Interviewer: The target is a bacterial cupin domain protein, with this sequence: MKTARLDDMVKGWFIGNFDPSLAKTEDVEVAVKRYDRGDSEARHFHKIATEYTVVVQGRIRMNGVEYGAGDIIVMEPGEATDFECLENDSVNVVVKIPGARNDKYMGIARQE

The starting nanobody, numbered sequentially along its chain, is: ELQLVESGGGLVQAGGSLTVSCAASGFLSEYINVGWSRQAPGKERELVAAIDSDGETDYADTVKGRFTISRDNAKNTLYLQMNSLKPEDTAMYYCAAQRPDESGHSDGVETYWGQGTQVTVSG

This is the structural model for those sequences.
Amino acid sequence: MKTARLDDMVKGWFIGNFDPSLAKTEDVEVAVKRYDRGDSEARHFHKIATEYTVVVQGRIRMNGVEYGAGDIIVMEPGEATDFECLENDSVNVVVKIPGARNDKYMGIARQE
Amino acid sequence: ELQLVESGGGLVQAGGSLTVSCAASGFLSEYINVGWSRQAPGKERELVAAIDSDGETDYADTVKGRFTISRDNAKNTLYLQMNSLKPEDTAMYYCAAQRPDESGHSDGVETYWGQGTQVTVSG
């Protein structure tokens, strides 16, 4: 049996091909991320990974749509997304399949 | 540490052309993603053109067909050629460069910004 603390991980990432990691693999990256109101990420996209975001608690906004506990958001390769946290102590689980280093690109806003 | 310095901004008449440049103190080829953003008064900064390490380009719909991004790795310089300029293109234009941070995970990036160069389109 092996144990660790989330606070010792870099930005909540605890599985994947990086350090620290509890399981080094290129198959997947997994994180638990905690945010406070006003935390944000600029628009970006991935070329390789599909990203799954599970909202565990709190509220967030992605691409202008609000999500709460129990919602799952899937971003395919090439889909641009932004992020804004709307409620203190919001918690997400993030899964990327496959794992990919250097896979975050600046995203251009698209008109529909 | 990377420093980015923009130049070439100025006042131009509507329908005119202007080229802005971004000189990098390091090697642009080390950065996976470089581009130009702009910020008009009272608006959020928006990315209008990007070019990746493979040379693939992308443009915002509002500038597509009028703006061309390019880079010269030998001179460590990024360019934005702006044609058919409109008053709506008036903004501070910023060069940006992005590289992986030391963490190694897919979300780990460092982004560097220049101080900006003003482009004003009258008419």
């Amino acid at each position: 049996m092996k144990t660790a603390r989330l606070d010792d991980m870099v930005k909540g990432w605890f599985i994947g091909n990086f350090d620290p990691s509890l399981a080094k693999t290129e198959d997947v990256e997994v994180a638990v991320k905690r945010y406070d109101r006003g935390d944000s990420e600029a628009r970006h996209f991935h070329k390789i990974a599909t990203e799954y975001t599970v909202v565990v608690q709190g509220r967030i906004r992605m691409n202008g749509v609000e999500y709460g506990a129990g919602d799952i958001i899937v971003m395919e390769p090439g889909e641009a997304t932004d992020f804004e946290c709307l409620e203190n102590d919001s918690v997400n689980v993030v899964v990327k399949i496959p794992g990919a280093r250097n896979d975050k690109y600046m995203g251009i806003a698209r008109q529909e | 540490e990377l420093q980015l310095v923009e130049s070439g901004g100025g006042l131009v008449q509507a329908g005119g052309s202007l080229t802005v440049s971004c000189a990098a103190s390091g090697f642009l080829s080390e950065y996976i993603n470089v581009g130009w953003s702009r910020q008009a008064p009272g608006k959020e900064r928006e990315l209008v053109a990007a070019i990746d390490s493979d040379g693939e380009t992308d443009y915002a719909d509002t500038v597509k067909g009028r703006f061309t991004i390019s880079r010269d790795n030998a001179k460590n310089t990024l360019y934005l050629q702006m044609n058919s300029l409109k008053p709506e293109d008036t903004a501070m234009y910023y060069c940006a460069a992005q590289r992986p941070d030391e963490s190694g995970h897919s979300d780990g990036v460092e982004t560097y910004w220049g101080q900006g160069t003003q482009v004003t389109v009258s008419g």

Designer: Every structure and outcome here comes from computational prediction, and none is measured at the bench.

Interviewer: The first variant combines I32V in the binder's CDR1 with Q98L in CDR3. What happens?

Designer: The pair is predicted to be neutral. Valine keeps the isoleucine's contact with target N102 and also meets target Y105, while leucine rests against target M106, which the glutamine only grazes. The added packing brings no clear advantage, so the starting design remains the parent sequence.

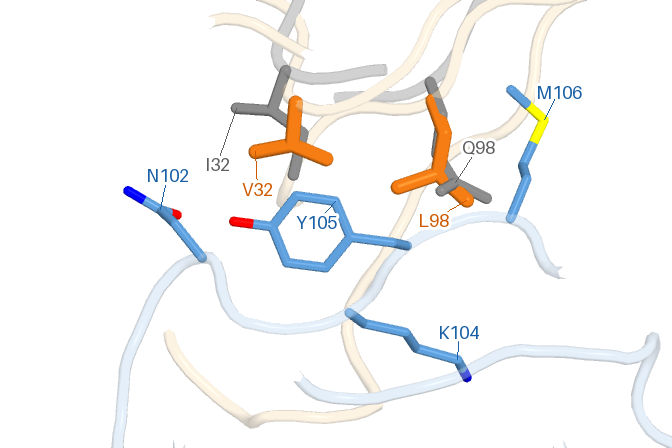
Binder mutations I32V and Q98L, with old side chains in gray and new ones in orange, beside target N102, K104, Y105 and M106 in blue. Here and below, any dashes link polar atoms that lie close in one sampled model; the text goes by what most predictions agree on, which may be fewer bonds.

Interviewer: What about Q98M alone?

Designer: Predicted affinity is essentially unchanged. The flexible methionine lies along target K104, Y105 and M106, making fuller contact than glutamine. Elsewhere, binder I32 reaches target Y105, but binder P100 leaves target N102, so gains and losses may cancel. Q98 stays.

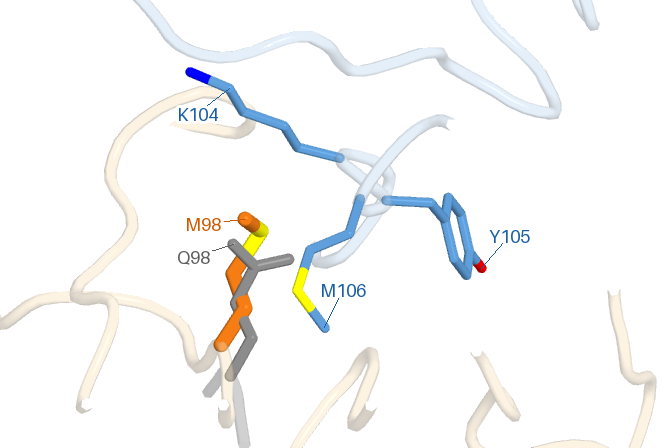
Binder mutation Q98M with target K104, Y105 and M106.

Interviewer: Further along CDR3, how does H105G fare?

Designer: It is expected to hurt. The histidine hydrogen-bonds to target W13 and sits against the rings of W13 and F18. With glycine, the binder cannot be placed reliably. My inference is that the loop, in this parent sequence, depends on that anchor. The histidine is retained.

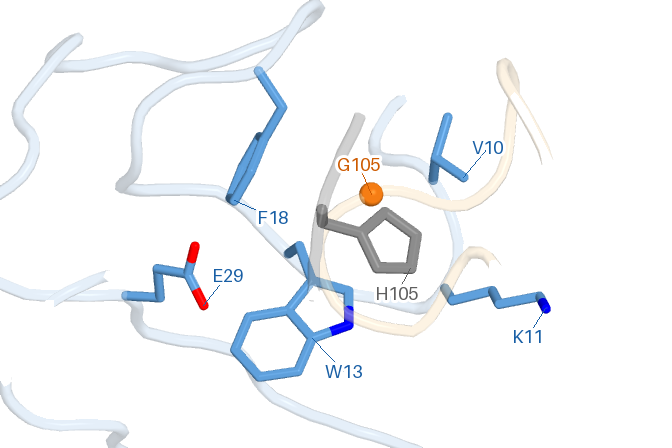
Binder mutation H105G near target V10, K11, W13, F18 and E29.

Interviewer: And N33S, in CDR1?

Designer: Predicted affinity is higher. Like asparagine, serine contacts target Y105 and M106, but it adds a hydrogen bond to the M106 backbone. Binder Q98 also gains one to the backbone of target K104. The shorter side chain probably lets the binder settle against this strand and satisfy its exposed polar groups. N33S joins the parent sequence.

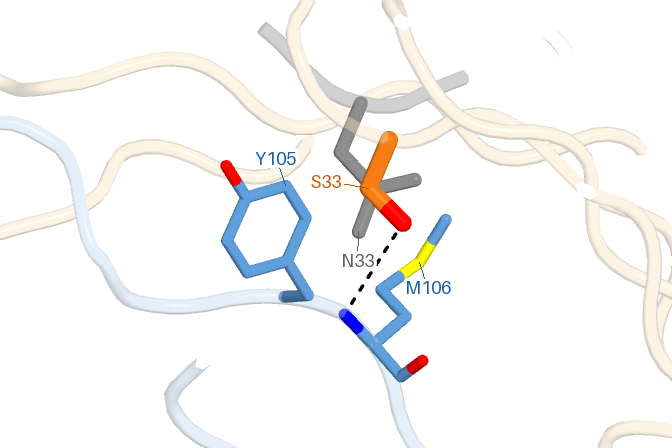
Binder mutation N33S beside target Y105 and M106.

Interviewer: What does Y59F do in CDR2?

Designer: It makes little difference in silico. The tyrosine only skims target I108 and R110. Phenylalanine hydrogen-bonds to R110 through its backbone, which requires no particular side chain, so the missing hydroxyl seems unimportant. The mutation is not carried forward.

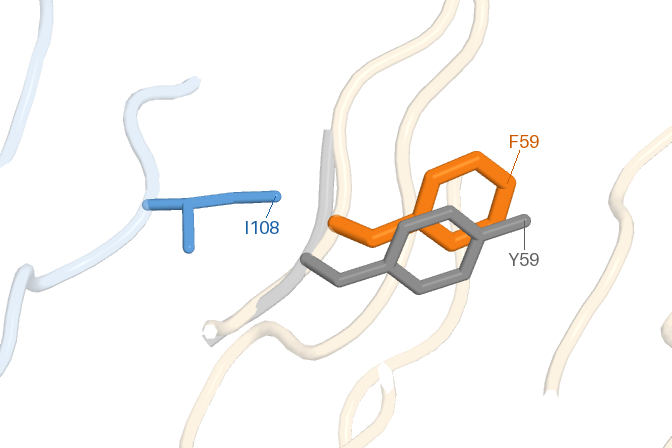
Binder mutation Y59F next to target I108.

Interviewer: Back in CDR3, what is the effect of S106K?

Designer: It is predicted to be strongly deleterious. Serine hydrogen-bonds to target E29, whereas the lysine variant has no dependable binding geometry. A positive charge might look attractive beside a glutamate, but target K96 is also nearby, and crowding or repulsion could outweigh the attraction. The parent sequence stands.

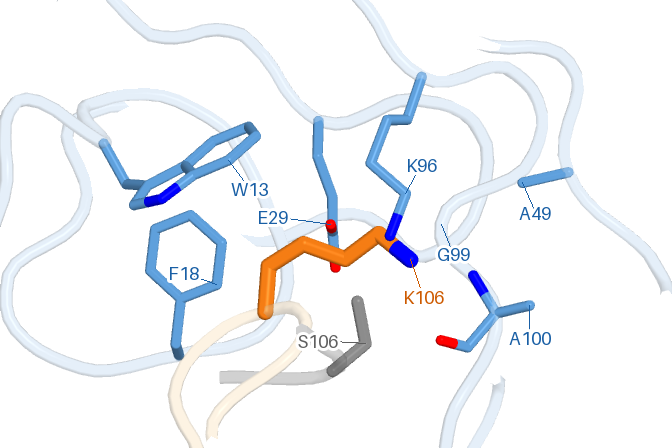
The S106K variant laid onto the earlier design's pose, with target residues including W13, F18, E29 and K96.

Interviewer: Suppose the binder takes S106G and G108E together?

Designer: That variant outperforms the parent sequence in silico. Position 106 gives up its hydrogen bond to target E29 and keeps only faint contacts. Position 108, previously without a steady partner, now forms a salt bridge with target K33, hydrogen-bonds to target W13, and lies against target K11 and W13. Binder H105 also gains a hydrogen bond to the backbone of target D19. An acid plausibly suits this lysine-bearing patch, though the mutations arrive together and neither can take sole credit. Both are kept.

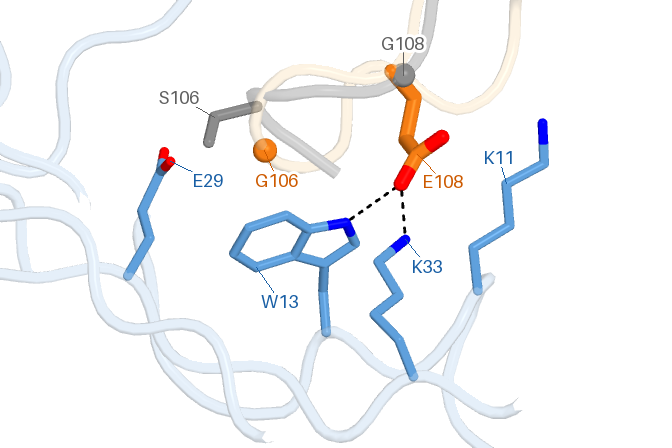
Binder mutations S106G and G108E, with the old binder laid onto the new pose, near target K11, W13, E29 and K33.

Interviewer: Between those positions sits binder D107. What comes of D107Q?

Designer: Predicted affinity is much lower. Aspartate hydrogen-bonds to target H46, contacts target K96 and forms a salt bridge with target K104. Neutral glutamine instead associates with target W13, F18 and E29, while binder H105 and E108 lose their packing against W13. Despite the like charge of target E51 nearby, the aspartate appears to hold the loop in register, and it stays.

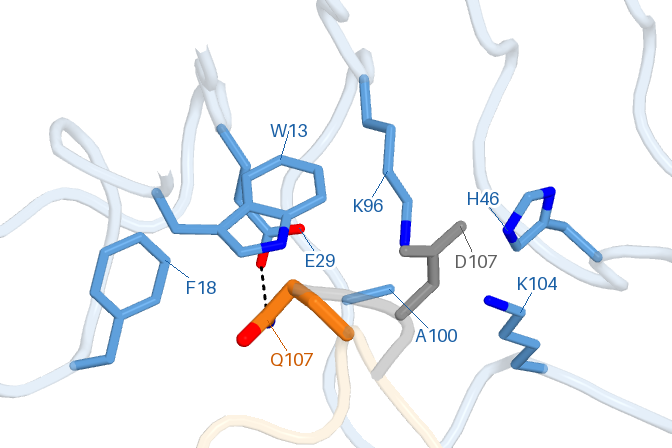
Binder mutation D107Q among target residues including W13, F18, E29, H46, K96 and K104.

Interviewer: How does I32L compare, in CDR1?

Designer: It comes out about level computationally. Leucine preserves the contact with target N102 and adds target Y105, much as valine does. This position seems tolerant of different aliphatic shapes, and the parent sequence keeps isoleucine.

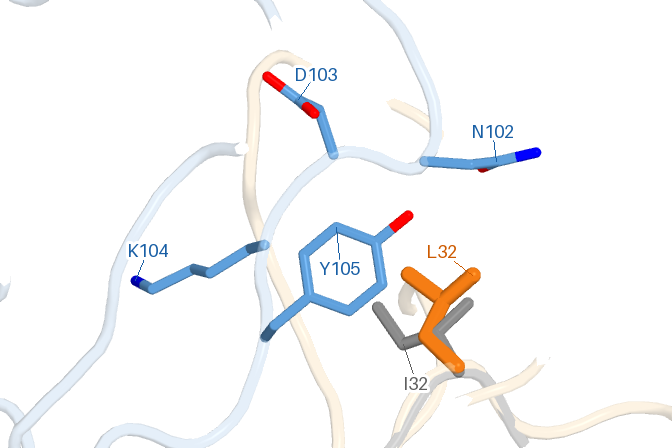
Binder mutation I32L alongside target N102, D103, K104 and Y105.

Interviewer: What about pairing S33L in CDR1 with G106S in CDR3?

Designer: The combination is expected to hurt badly. In the parent sequence, S33 hydrogen-bonds to the backbone of target M106, and binder G106 just brushes the target. The variant yields no trustworthy pose. Since earlier parent sequences accommodate serine at 106, I suspect the bulkier leucine crowds the target strand, but this variant cannot separate the effects. Neither mutation is adopted.

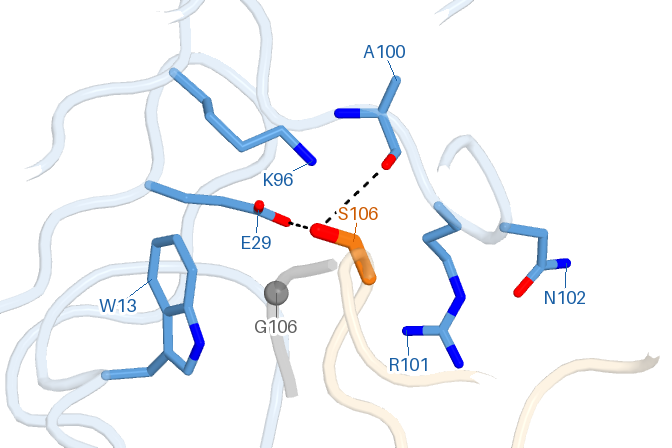
Binder mutation G106S with target W13, E29, K96, A100, R101 and N102.

Interviewer: H105G comes up again, now on the current parent sequence. What is the result?

Designer: This time it is predicted to be neutral. Histidine contacts target V10, W13, F18 and D19 and hydrogen-bonds to the D19 backbone, and glycine gives up most of that. However, binder G106 and D107 pick up contacts with target W13. The loop, now carrying E108, may have enough other support, so a residue's importance can depend on its background. With no gain, H105 remains.

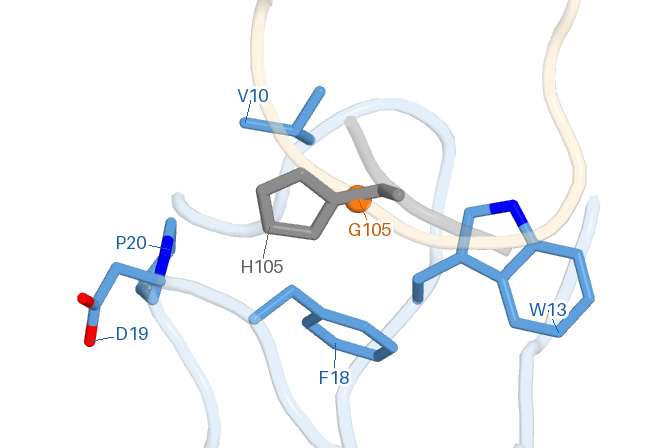
Binder mutation H105G beside target V10, W13, F18, D19 and P20.

Interviewer: And Q98M in this background?

Designer: Again, predicted affinity hardly moves. Here glutamine touches target M106 and hydrogen-bonds to the backbone of target K104. Methionine exchanges that bond for broader packing along target K104, Y105 and M106, apparently an even trade. Glutamine is kept.

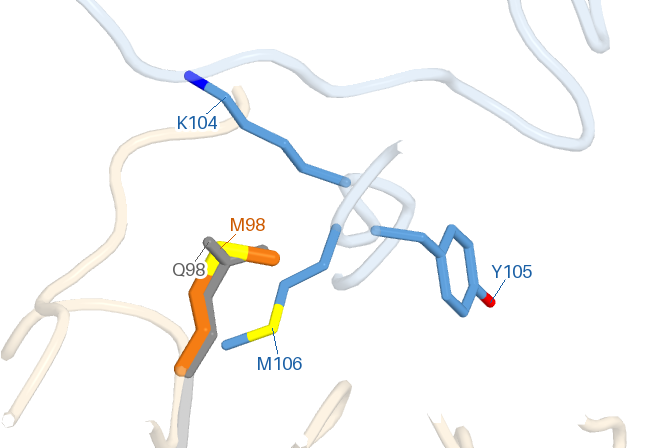
Binder mutation Q98M against target K104, Y105 and M106.

Interviewer: What happens with D107Y in CDR3?

Designer: It underperforms by a wide margin in silico. Tyrosine removes the carboxylate that engages target H46 and K104, and no convincing bound arrangement emerges. Together with the glutamine result, this suggests that the site needs a compact, negatively charged side chain. The variant is dropped.

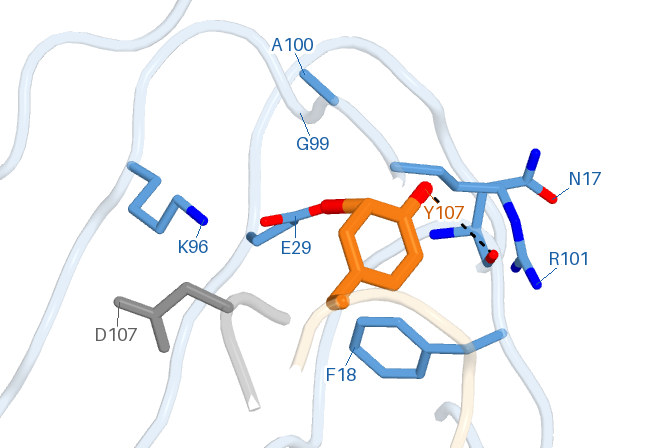
Binder mutation D107Y near target residues including N17, F18, E29 and K96.

Interviewer: And the same substitution in CDR2, D52Y?

Designer: That one is predicted to be beneficial. Aspartate forms a salt bridge with target K47 and touches target Y105. Tyrosine gives up the bridge, but nestles against target F45 and Y105 and hydrogen-bonds to the backbone of target M106. Its ring probably suits these aromatic neighbors, while its hydroxyl offers a polar partner for the strand. Binder A96 also gains contact with M106, although binder Q98 loses its bond to the target K104 backbone. D52Y enters the parent sequence.

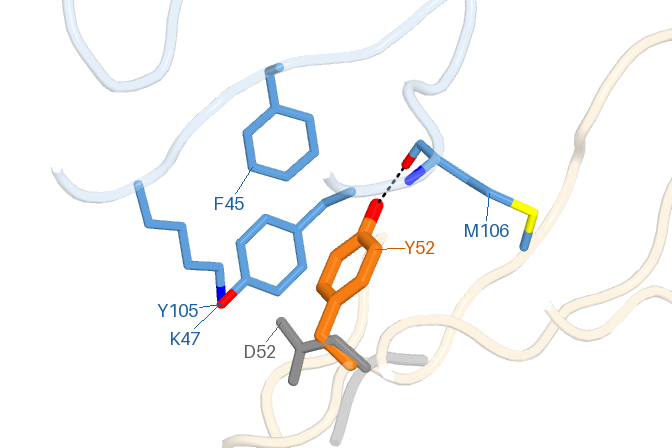
Binder mutation D52Y with target F45, K47, Y105 and M106.

Interviewer: How does the binder respond to G106K?

Designer: Predicted affinity is far lower. Where glycine makes only glancing contact, lysine presses against target W13, F18 and E29 and forms a salt bridge with E29. It also approaches the positive charge of target K96, and binder H105 loses a hydrogen bond to the backbone of target P20. As with S106K, repulsion and bulk may cost more than the new contacts return. Glycine stays.

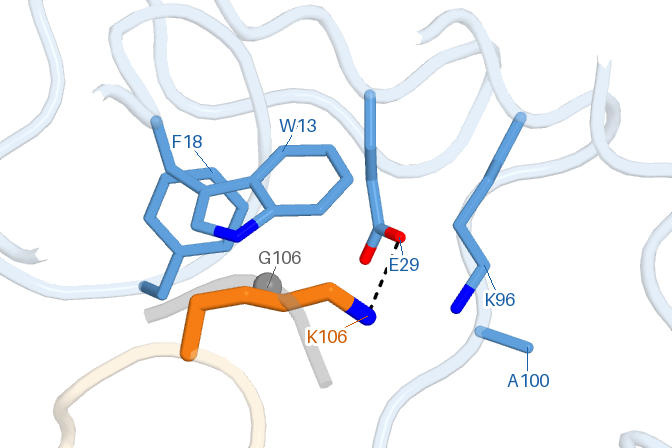
Binder mutation G106K among target W13, F18, E29, K96 and A100.

Interviewer: What does I32H do in CDR1?

Designer: It is predicted to be deleterious. Histidine keeps the isoleucine's contacts with target N102 and Y105 and even adds a hydrogen bond to the N102 backbone, so the contacts do not explain the result. A cost for partly burying a polar ring would fit the tolerance of valine and leucine, but that is conjecture. I32 is retained.

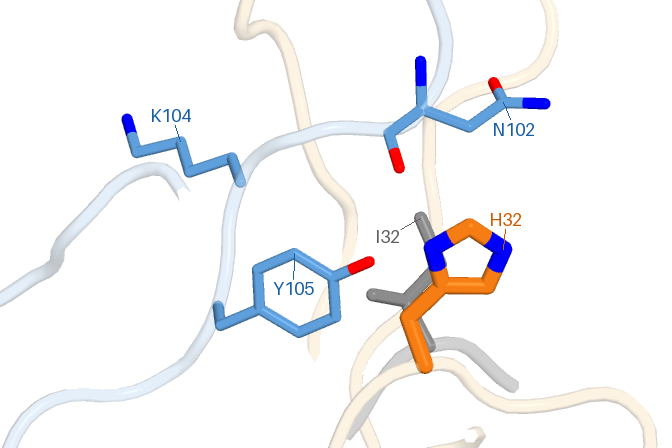
Binder mutation I32H beside target N102, K104 and Y105.

Interviewer: What about Q98Y in CDR3?

Designer: It is expected to hurt considerably. Glutamine now contacts just target M106, while tyrosine spreads across target K104, Y105 and M106. Further along the loop, binder D101 loses its salt bridge to target K11, though binder E108 gains one, and binder H105 loses its bond to the target P20 backbone. Because leucine and methionine are tolerated in earlier backgrounds, I infer that the large, rigid ring displaces CDR3. The mutation is left out.

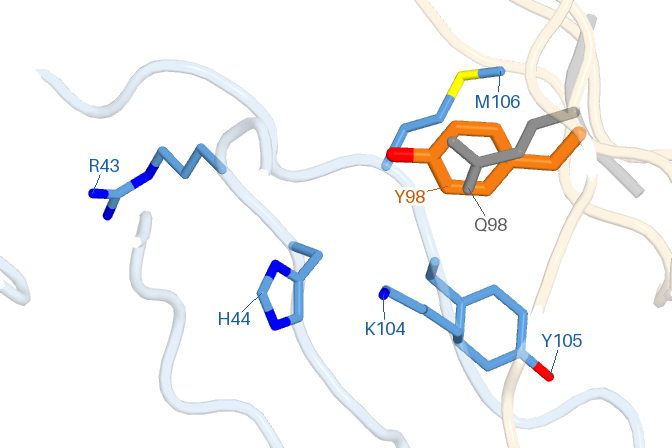
Binder mutation Q98Y with target R43, H44, K104, Y105 and M106.

Interviewer: And G104I, in the same loop?

Designer: This variant underperforms in silico. Glycine lightly touches target F18 and R101. Isoleucine leans on target V10, while binder H105 loses both its own V10 contact and its hydrogen bond to the target D19 backbone. The salt bridge from binder D101 to target K11 also disappears. The branched side chain may compete with its neighbor or restrict the loop's turn, so G104 stays.

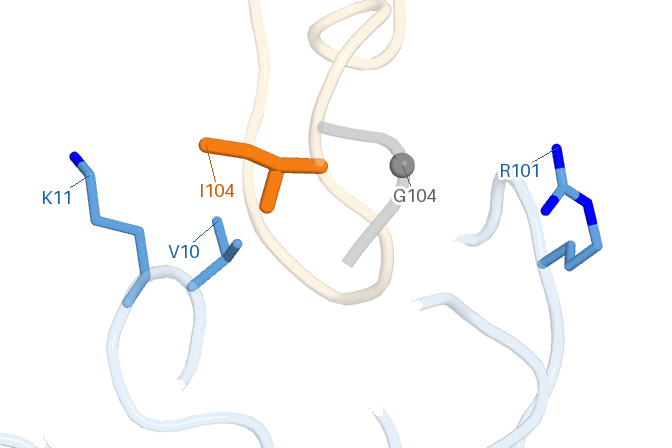
Binder mutation G104I near target V10, K11 and R101.

Interviewer: Which design is best overall?

Designer: The one carrying N33S, D52Y, S106G and G108E. It far outperforms the starting nanobody in silico, and its interface is predicted with confidence. Its sequence is: ELQLVESGGGLVQAGGSLTVSCAASGFLSEYISVGWSRQAPGKERELVAAIYSDGETDYADTVKGRFTISRDNAKNTLYLQMNSLKPEDTAMYYCAAQRPDESGHGDEVETYWGQGTQVTVSG

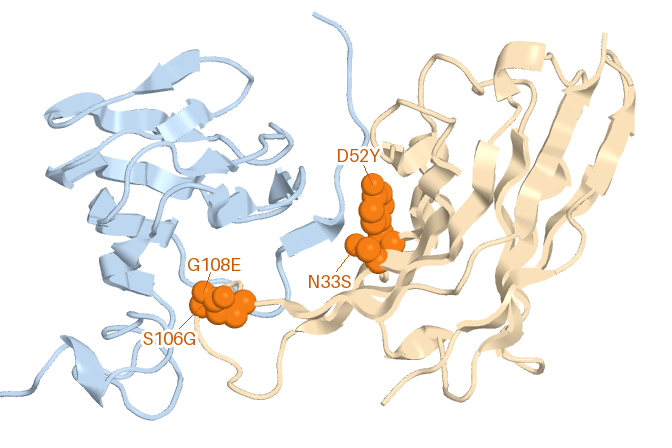
The whole final complex, with the target in pale blue, the binder in pale orange and the side chains that differ from the start as orange spheres.

Interviewer: So what does this target want from a binder?

Designer: The predictions favor a close fit along the target strand from K104 to M106. That means a small polar side chain at binder position 33 and a tyrosine at 52, both hydrogen-bonding to the target M106 backbone, with the ring against target F45 and Y105. An aliphatic residue suits binder position 32, and binder L47, A96 and Q98 surround target M106. Nearby, binder D54 and E56 pair with target K47, and binder D58 with target R110, though no variant tests those acids.

In CDR3, the predictions favor aspartate at 107, near target H46, K96 and K104, and glycine at 106 together with glutamate at 108, which reaches target W13 and K33. Binder H105 covers the patch around target W13 and F18, but seems less essential once the loop has other support.

They disfavor lysine at binder position 106, glutamine or tyrosine at 107, isoleucine at 104, tyrosine at 98, histidine at 32 and possibly bulk at 33. Several of these add local contacts while the rest of CDR3 loses its own, so a larger side chain is best judged by its predicted effect on the whole interface.